# Refining a minibinder against a DUF4123 domain-containing protein

A proline in a loop between two strands is the landmark of this site on the target, a DUF4123 domain-containing protein from Betaproteobacteria. The strands offer hydrophobic side chains and backbone groups, and helical residues complete the surface.

Target sequence: MTPEPLRRRLWQEAEGKHAFAILDGAQNPQLLDWLYAPQAPQFECLFAGELEPDMAEVAPYLVHLLPQTPFADQLLGANWSPNFGLLLTSGAELPRVWRHLRQHTMIYGPDLEPLYFRFYDPRVLRGFLPGCNPQQLQGFFGCVDFIFSEGADGGPAQAWSLAEGKLVREDLSA

Starting binder, a helical protein of 74 residues: MSEEIKEAIEEFKELFEEFKELVKDDASEEEERILKNASIFLAILKFMTEEELKKYFDMIESYKKALRRLKKER

Modelled complex:
């Protein structure tokens, strides 16, 4: 279950905008069952191309969340797995947010050999964002306004944003 | 291995900064692509755990090799 202060801030920042989740299929084997159920939300896979079934089950998915819907309430409540992913807000629609976030799923070697970058893992994100310079922050956030993550080791959830090109981290206390 | 990885990252950073300065206003399309990708990778490496750094060691060595080659070719 996500902390109530996180859910409150998510919906507050999503007013007049859109809320999304990036959900890591590797963290919950039921994710695809939920995404393909009737009345499921809009979603897109962040990995490119046609995936083998085993890979599709462990891929990250961008999910458009609507307030006061059973899916969003259940996801943010009982269905939330530890390190499941990130929550986001943006004024942009799902297709633009999707195209933006896909740029971050791979890092490349000098001969264009790819490796997956798991930026959507909150354990990775907490180490990554504080080390970015302003240009890297602007490129990473792009059309995304806020990123929300669960806390480390029982600590508070966090809201991440940019103010005047600088990273802002806010601990979301109960 | 921790010390070996730290030395590799520091050497990678030094090679990157040297090559970036060498080509700054005259980089080819390939050189700009390599510098952009190397810059992103260095930012990622800076704050990864030791366990994650082990996964990237071969890519660190590949970047060092590529940057040495490109510098020599200029």
């Amino acid at each position: 279950m996500t902390p109530e202060p996180l859910r409150r801030r998510l919906w507050q920042e999503a007013e007049g905008k859109h809320a999304f989740a990036i959900l890591d299929g590797a963290q919950n084997p039921q994710l695809l069952d939920w995404l393909y159920a009737p009345q499921a939300p809009q979603f897109e896979c962040l990995f490119a191309g046609e995936l083998e079934p085993d890979m599709a089950e462990v891929a990250p998915y961008l999910v458009h969340l609507l307030p006061q819907t059973p899916f969003a309430d259940q996801l943010l409540g009982a269905n939330w797995s530890p390190n499941f992913g990130l929550l986001l807000t943006s004024g942009a629609e799902l297709p633009r947010v999707w195209r933006h976030l896909r740029q971050h799923t791979m890092i490349y070697g000098p001969d264009l050999e790819p490796l997956y970058f798991r930026f959507y893992d909150p354990r990775v994100l907490r180490g990554f964002l504080p080390g970015c310079n302003p240009q890297q922050l602007q490129g990473f956030f792009g059309c995304v306004d806020f990123i929300f993550s669960e806390g480390a080791d029982g600590g508070p959830a966090q809201a991440w944003s940019l103010a005047e090109g600088k990273l802002v981290r806010e601990d979301l206390s109960a | 291995m921790s010390e070996e990885i730290k030395e590799a990252i520091e050497e990678f950073k030094e090679l990157f900064e040297e090559f970036k300065e060498l080509v700054k206003d005259d980089a080819s399309e390939e050189e700009e692509r390599i510098l952009k990708n190397a810059s992103i990778f260095l930012a990622i490496l800076k704050f990864m755990t030791e366990e994650e750094l082990k996964k990237y060691f071969d890519m660190i060595e590949s970047y060092k090799k590529a940057l040495r080659r490109l510098k020599k070719e200029r």

All structures and binding effects here are computed rather than measured.

At the start, the binder's second helix lies against target residues including Ile107, Phe117 and Phe128, while its third helix covers the loop at Pro110. Each variant is made from, and compared with, the baseline, meaning the best design so far.

## I40K/F47V

With I40K/F47V, predicted binding to the target gets better. In the binder's second helix, Phe47 rests on target Gly127, whereas the smaller Val47 meets both Gly127 and Phe128. Binder Ile40 grazes target Ile107, and Lys40 brushes several residues without settling on any. Valine may let the helix sit closer, but neither replacement is tested alone. Both enter the baseline.

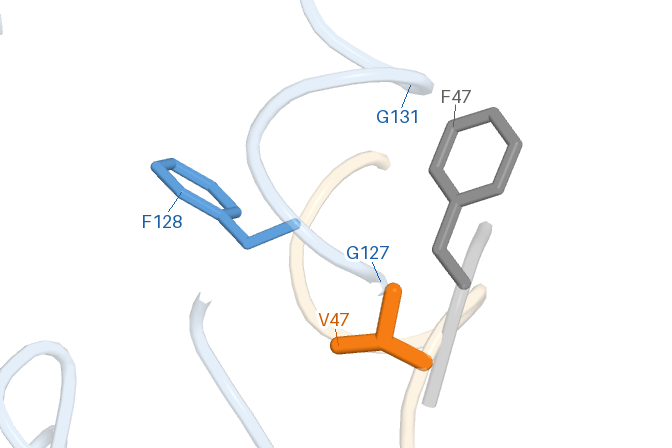
F47V, with the old side chain in gray, the new one in orange, and target Gly127, Phe128 and Gly131 in blue. These views use one predicted model apiece and draw its polar contacts as dashes; only those that persist from model to model count as bonds in the text.

## K40H/F41M

For K40H/F41M, the computed verdict is destabilizing for binding. Binder His40 trades lysine's light contacts for packing against target Phe128, while Met41 meets target Ile107 just as Phe41 does. Losing either lysine's reach or phenylalanine's rigid ring could be responsible. The baseline stands.

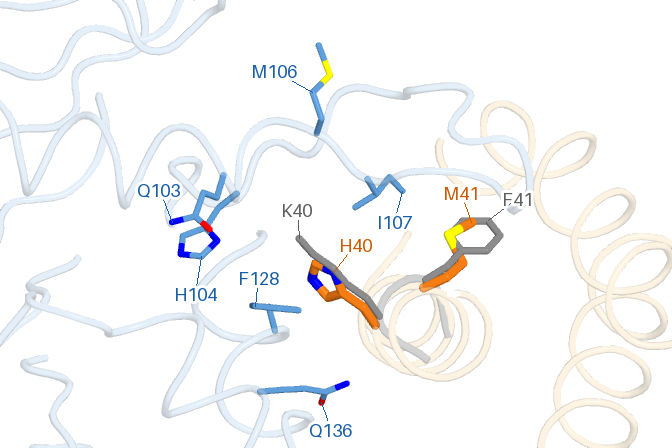
K40H/F41M among target His104, Met106, Ile107 and Phe128.

## Y63L

Once Y63L is made, the binder is predicted to hold the target far more loosely. Tyr63, in the binder's third helix, lies along target Tyr108, Gly109 and Pro110 and hydrogen-bonds to the Tyr108 backbone. Leucine keeps only Pro110, and the binder shifts position. A flat ring probably covers this loop better than a branched side chain, and Tyr63 stays.

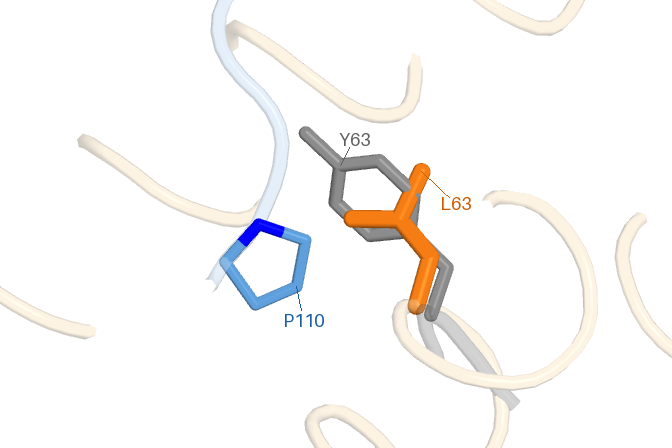
Y63L beside target Pro110, with the old binder laid onto the new pose.

## K40R

After K40R, the modelled complex stays about as strong as before. Binder Arg40 hydrogen-bonds to the backbone of target His104 and Met106, which lysine only brushes. The cost of ordering arginine and stripping away its water may offset those bonds. The baseline keeps lysine.

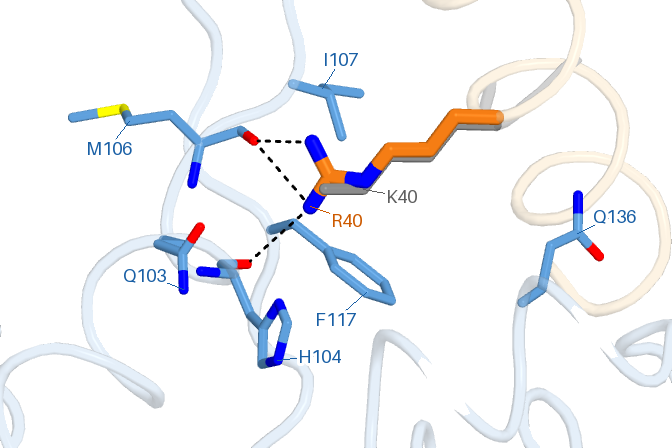
K40R near target His104, Met106 and Ile107.

## Y63W/A66L

Binding-wise, the Y63W/A66L variant is predicted to be impaired. Binder Trp63 touches target Pro110 but gives up tyrosine's contacts with Tyr108 and Gly109. Leu66, a turn along the same helix, meets Pro110 as alanine does. The added bulk may fit the loop poorly, and neither replacement is kept.

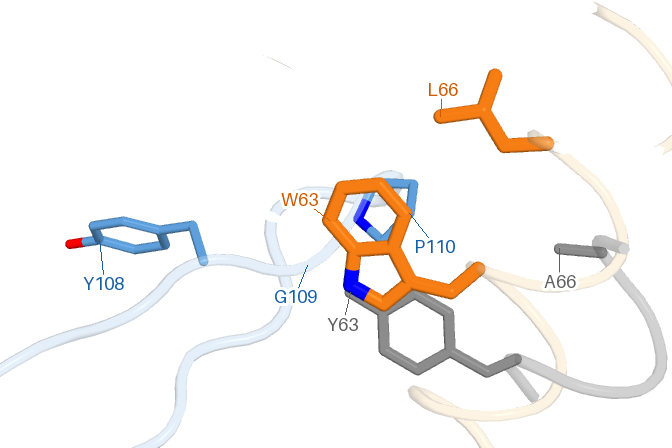
Y63W/A66L with target Tyr108, Gly109 and Pro110.

## A66Q

Variant A66Q is predicted to be affinity-lowering. Binder Gln66 still touches target Pro110, but binder Arg33 loses target Leu112 and binder Met59 loses target Glu113. A longer, polar side chain facing the proline ring may nudge the helices out of place. Ala66 remains.

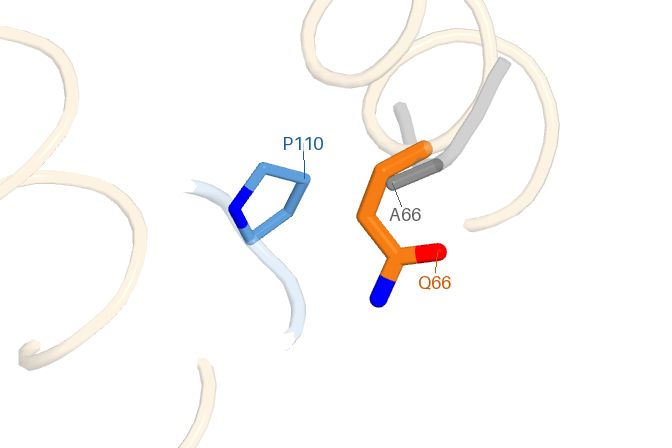
A66Q beside target Pro110.

## A43S/Y63W

When it comes to A43S/Y63W, predicted binding gets much worse. In the baseline, binder Ala43 grazes target Gln136 and Tyr63 covers the target loop. The variant cannot be placed reliably, so there are no new contacts to interpret. Tryptophan again accompanies a decline, though serine, which is less favorable in helices, may contribute. The baseline is unchanged.

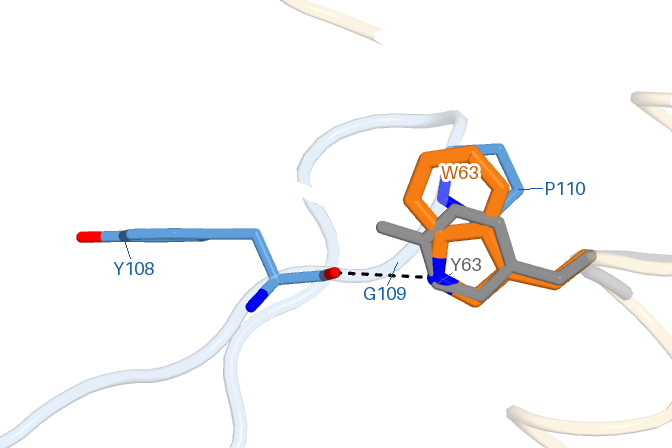
Y63W with target Tyr108, Gly109 and Pro110.

## K36F

For K36F, the computed verdict is strongly stabilizing for binding. Lys36, in the binder's second helix, has no steady partner, whereas Phe36 packs against target Phe128 and Gln136. Burying one aromatic ring against another plausibly gives the helix a new anchor.

The binder also shifts. Its Lys20 and Asn37 gain hydrogen bonds to the backbone of target Gly131 and Tyr108, respectively, while some older contacts lapse, including binder Arg33 with target Leu112. K36F joins the baseline.

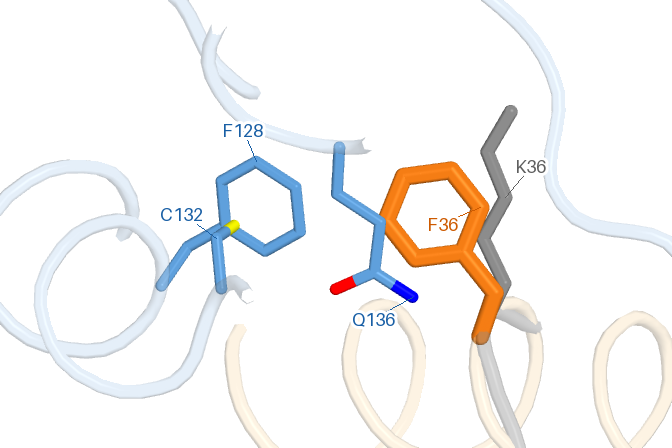
K36F with target Phe128, Cys132 and Gln136, the old binder laid onto the new pose.

## A66Y

Once A66Y is made, the binder is expected to hold the target more loosely. Binder Tyr66 reaches only target Pro110, which alanine already touches. Binder Lys40 also loses the hydrogen bond it now makes in the baseline to the backbone of target Met106. As with glutamine, room at position 66 seems limited, and alanine stays.

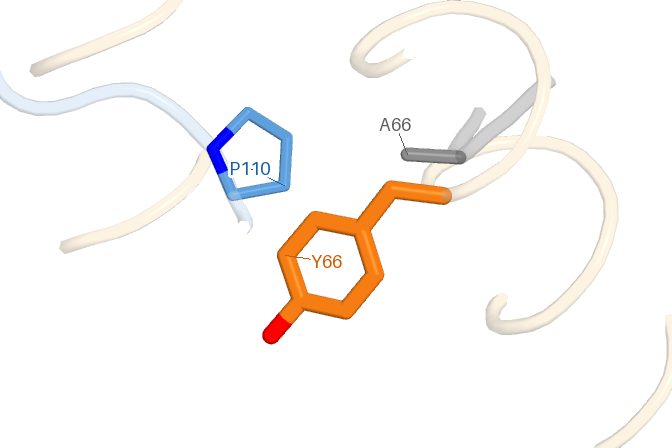
A66Y beside target Pro110.

## I34F/K46R

Owing to I34F/K46R, the modelled complex weakens. Binder position 34 has no steady target contact before or after, and Arg46 loses lysine's faint touch on target Gly127. These local changes explain little. The effect may be indirect, since binder Asn37 stops packing against target Tyr108 and Lys40 loses its backbone bond. Neither replacement is kept.

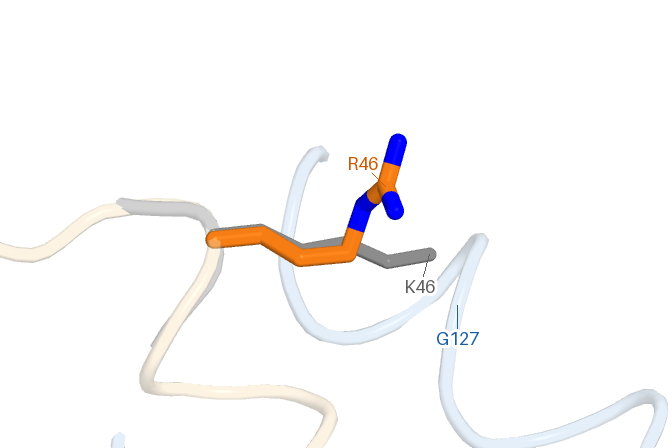
K46R near target Gly127.

## K40N/V47M

In predicted binding, the K40N/V47M variant is severely impaired. Baseline Lys40 lies across target Ile107, Phe117 and Phe128 while bonding to Met106, and Val47 sits against target Arg123 and Val124. No trustworthy arrangement emerges for the variant. Asparagine may be too short for lysine's double role, or methionine too long for valine's place. The baseline stands.

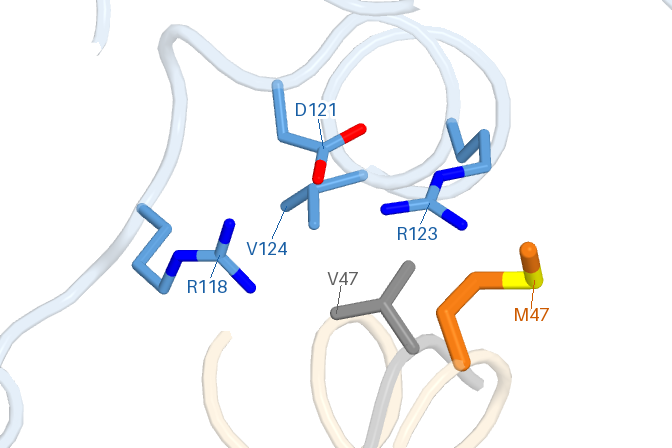
V47M laid onto the earlier design's pose, with target Arg118, Asp121, Arg123 and Val124.

## A43L/I44M

Variant A43L/I44M is computed to be roughly affinity-preserving. Binder Leu43 adds target Gly127 to alanine's contact with Phe128. Binder Met44 keeps target Phe117 and gains Arg118, but lacks isoleucine's contacts with Ile107, Leu115 and Val124. Elsewhere, new packing appears as the hydrogen bonds from binder Lys20 and Lys40 disappear. Gains and losses seem to cancel, and the pair is not carried forward.

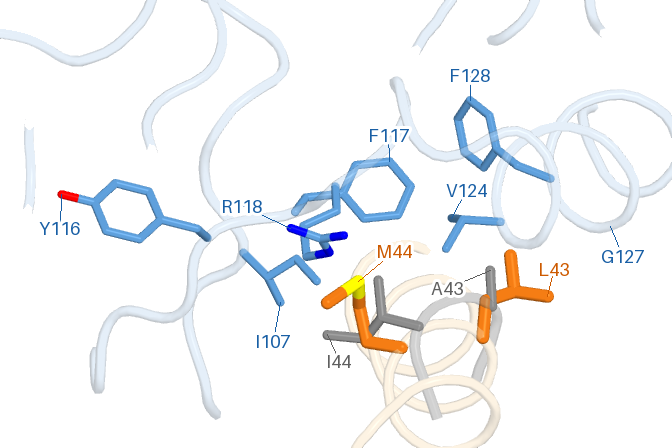
A43L/I44M among target Ile107, Phe117, Arg118, Gly127 and Phe128.

## F36M/S39P

With F36M/S39P, predicted binding gets worse. Binder Met36 loses phenylalanine's contact with target Phe128 and only skims Gln136. Binder Pro39, like serine, hardly engages the target, and Lys20 and Lys40 lose their backbone bonds. Both the missing ring and proline's tendency to distort helices could contribute. The baseline keeps Phe36 and Ser39.

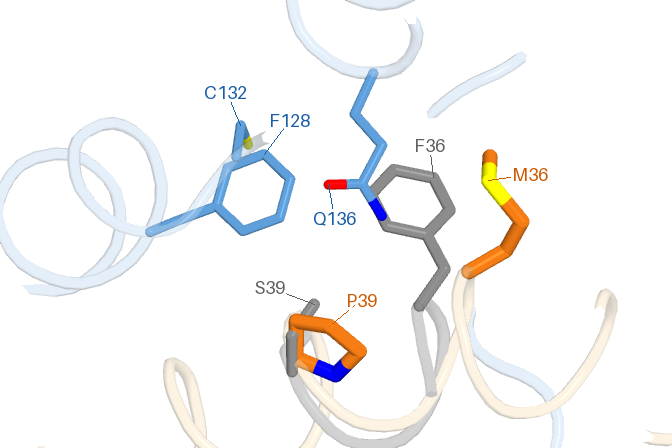
F36M/S39P with target Phe128, Cys132 and Gln136.

## I44N/Y63F

For I44N/Y63F, the computed verdict is stabilizing for binding. Binder Asn44 gives up isoleucine's contacts with target Leu115 and Val124, retains Ile107 and Phe117, and adds Arg118. It also hydrogen-bonds to the backbone of Tyr116 and Arg118, suggesting how an amide can suit a largely hydrophobic patch.

Binder Phe63 loses tyrosine's hydrogen bond but still covers target Gly109 and Pro110, so the ring may matter more than the hydroxyl. The two contributions cannot be separated, and both replacements enter the baseline.

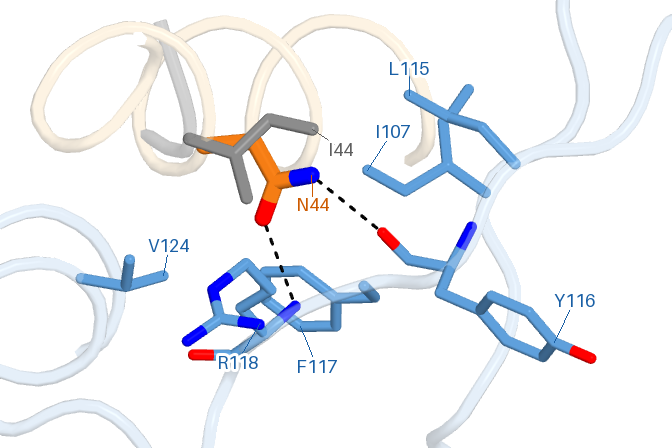
I44N among target Ile107, Tyr116, Phe117 and Arg118.

## N37M

Once N37M is made, the binder is predicted to bind much as before. Binder Met37 loses asparagine's hydrogen bond to the backbone of target Tyr108, but packs against Ile107 as well as Tyr108. Hydrophobic contact apparently makes up for the bond. Asn37 stays.

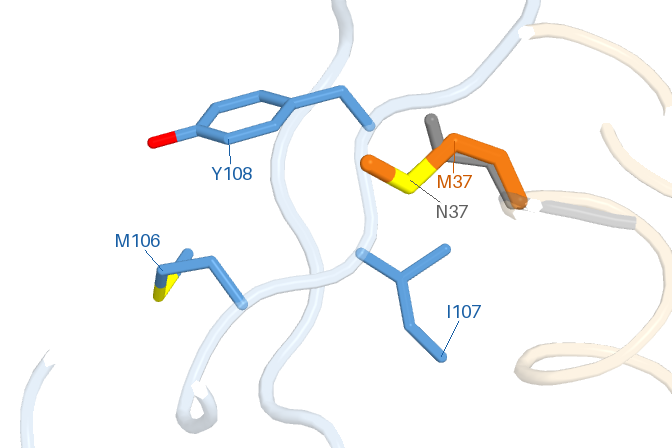
N37M with target Met106, Ile107 and Tyr108.

## What this target wants from a binder

The best design overall carries K36F/I40K/I44N/F47V/Y63F. It is predicted to bind far better than the starting binder, and its interface is modelled with confidence.

Final sequence: MSEEIKEAIEEFKELFEEFKELVKDDASEEEERILFNASKFLANLKVMTEEELKKYFDMIESFKKALRRLKKER

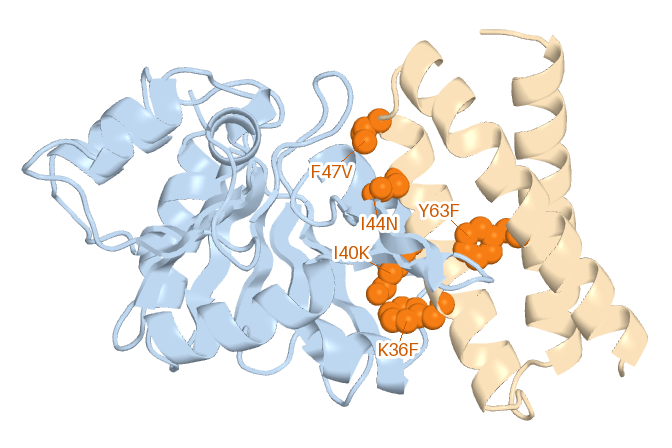
The whole final complex, with the target in pale blue, the binder in pale orange, and side chains that differ from the start as orange spheres.

On the binder's second helix, the predictions favor combining hydrophobic packing with hydrogen bonds to the target backbone. The clearest gain is an aromatic ring at position 36, against target Phe128. Paired replacements also support a long lysine at 40 reaching target Met106, an asparagine at 44 bonding to target Tyr116 and Arg118, and a compact valine at 47. Position 37 accepts either asparagine or methionine.

On the third helix, they favor a six-membered aromatic ring at 63 and a small alanine at 66, both facing target Pro110. They argue against leucine at 63 and larger residues at 66. Less certainly, because each comes with another replacement, they also disfavor tryptophan at 63, histidine or asparagine at 40, and proline at 39.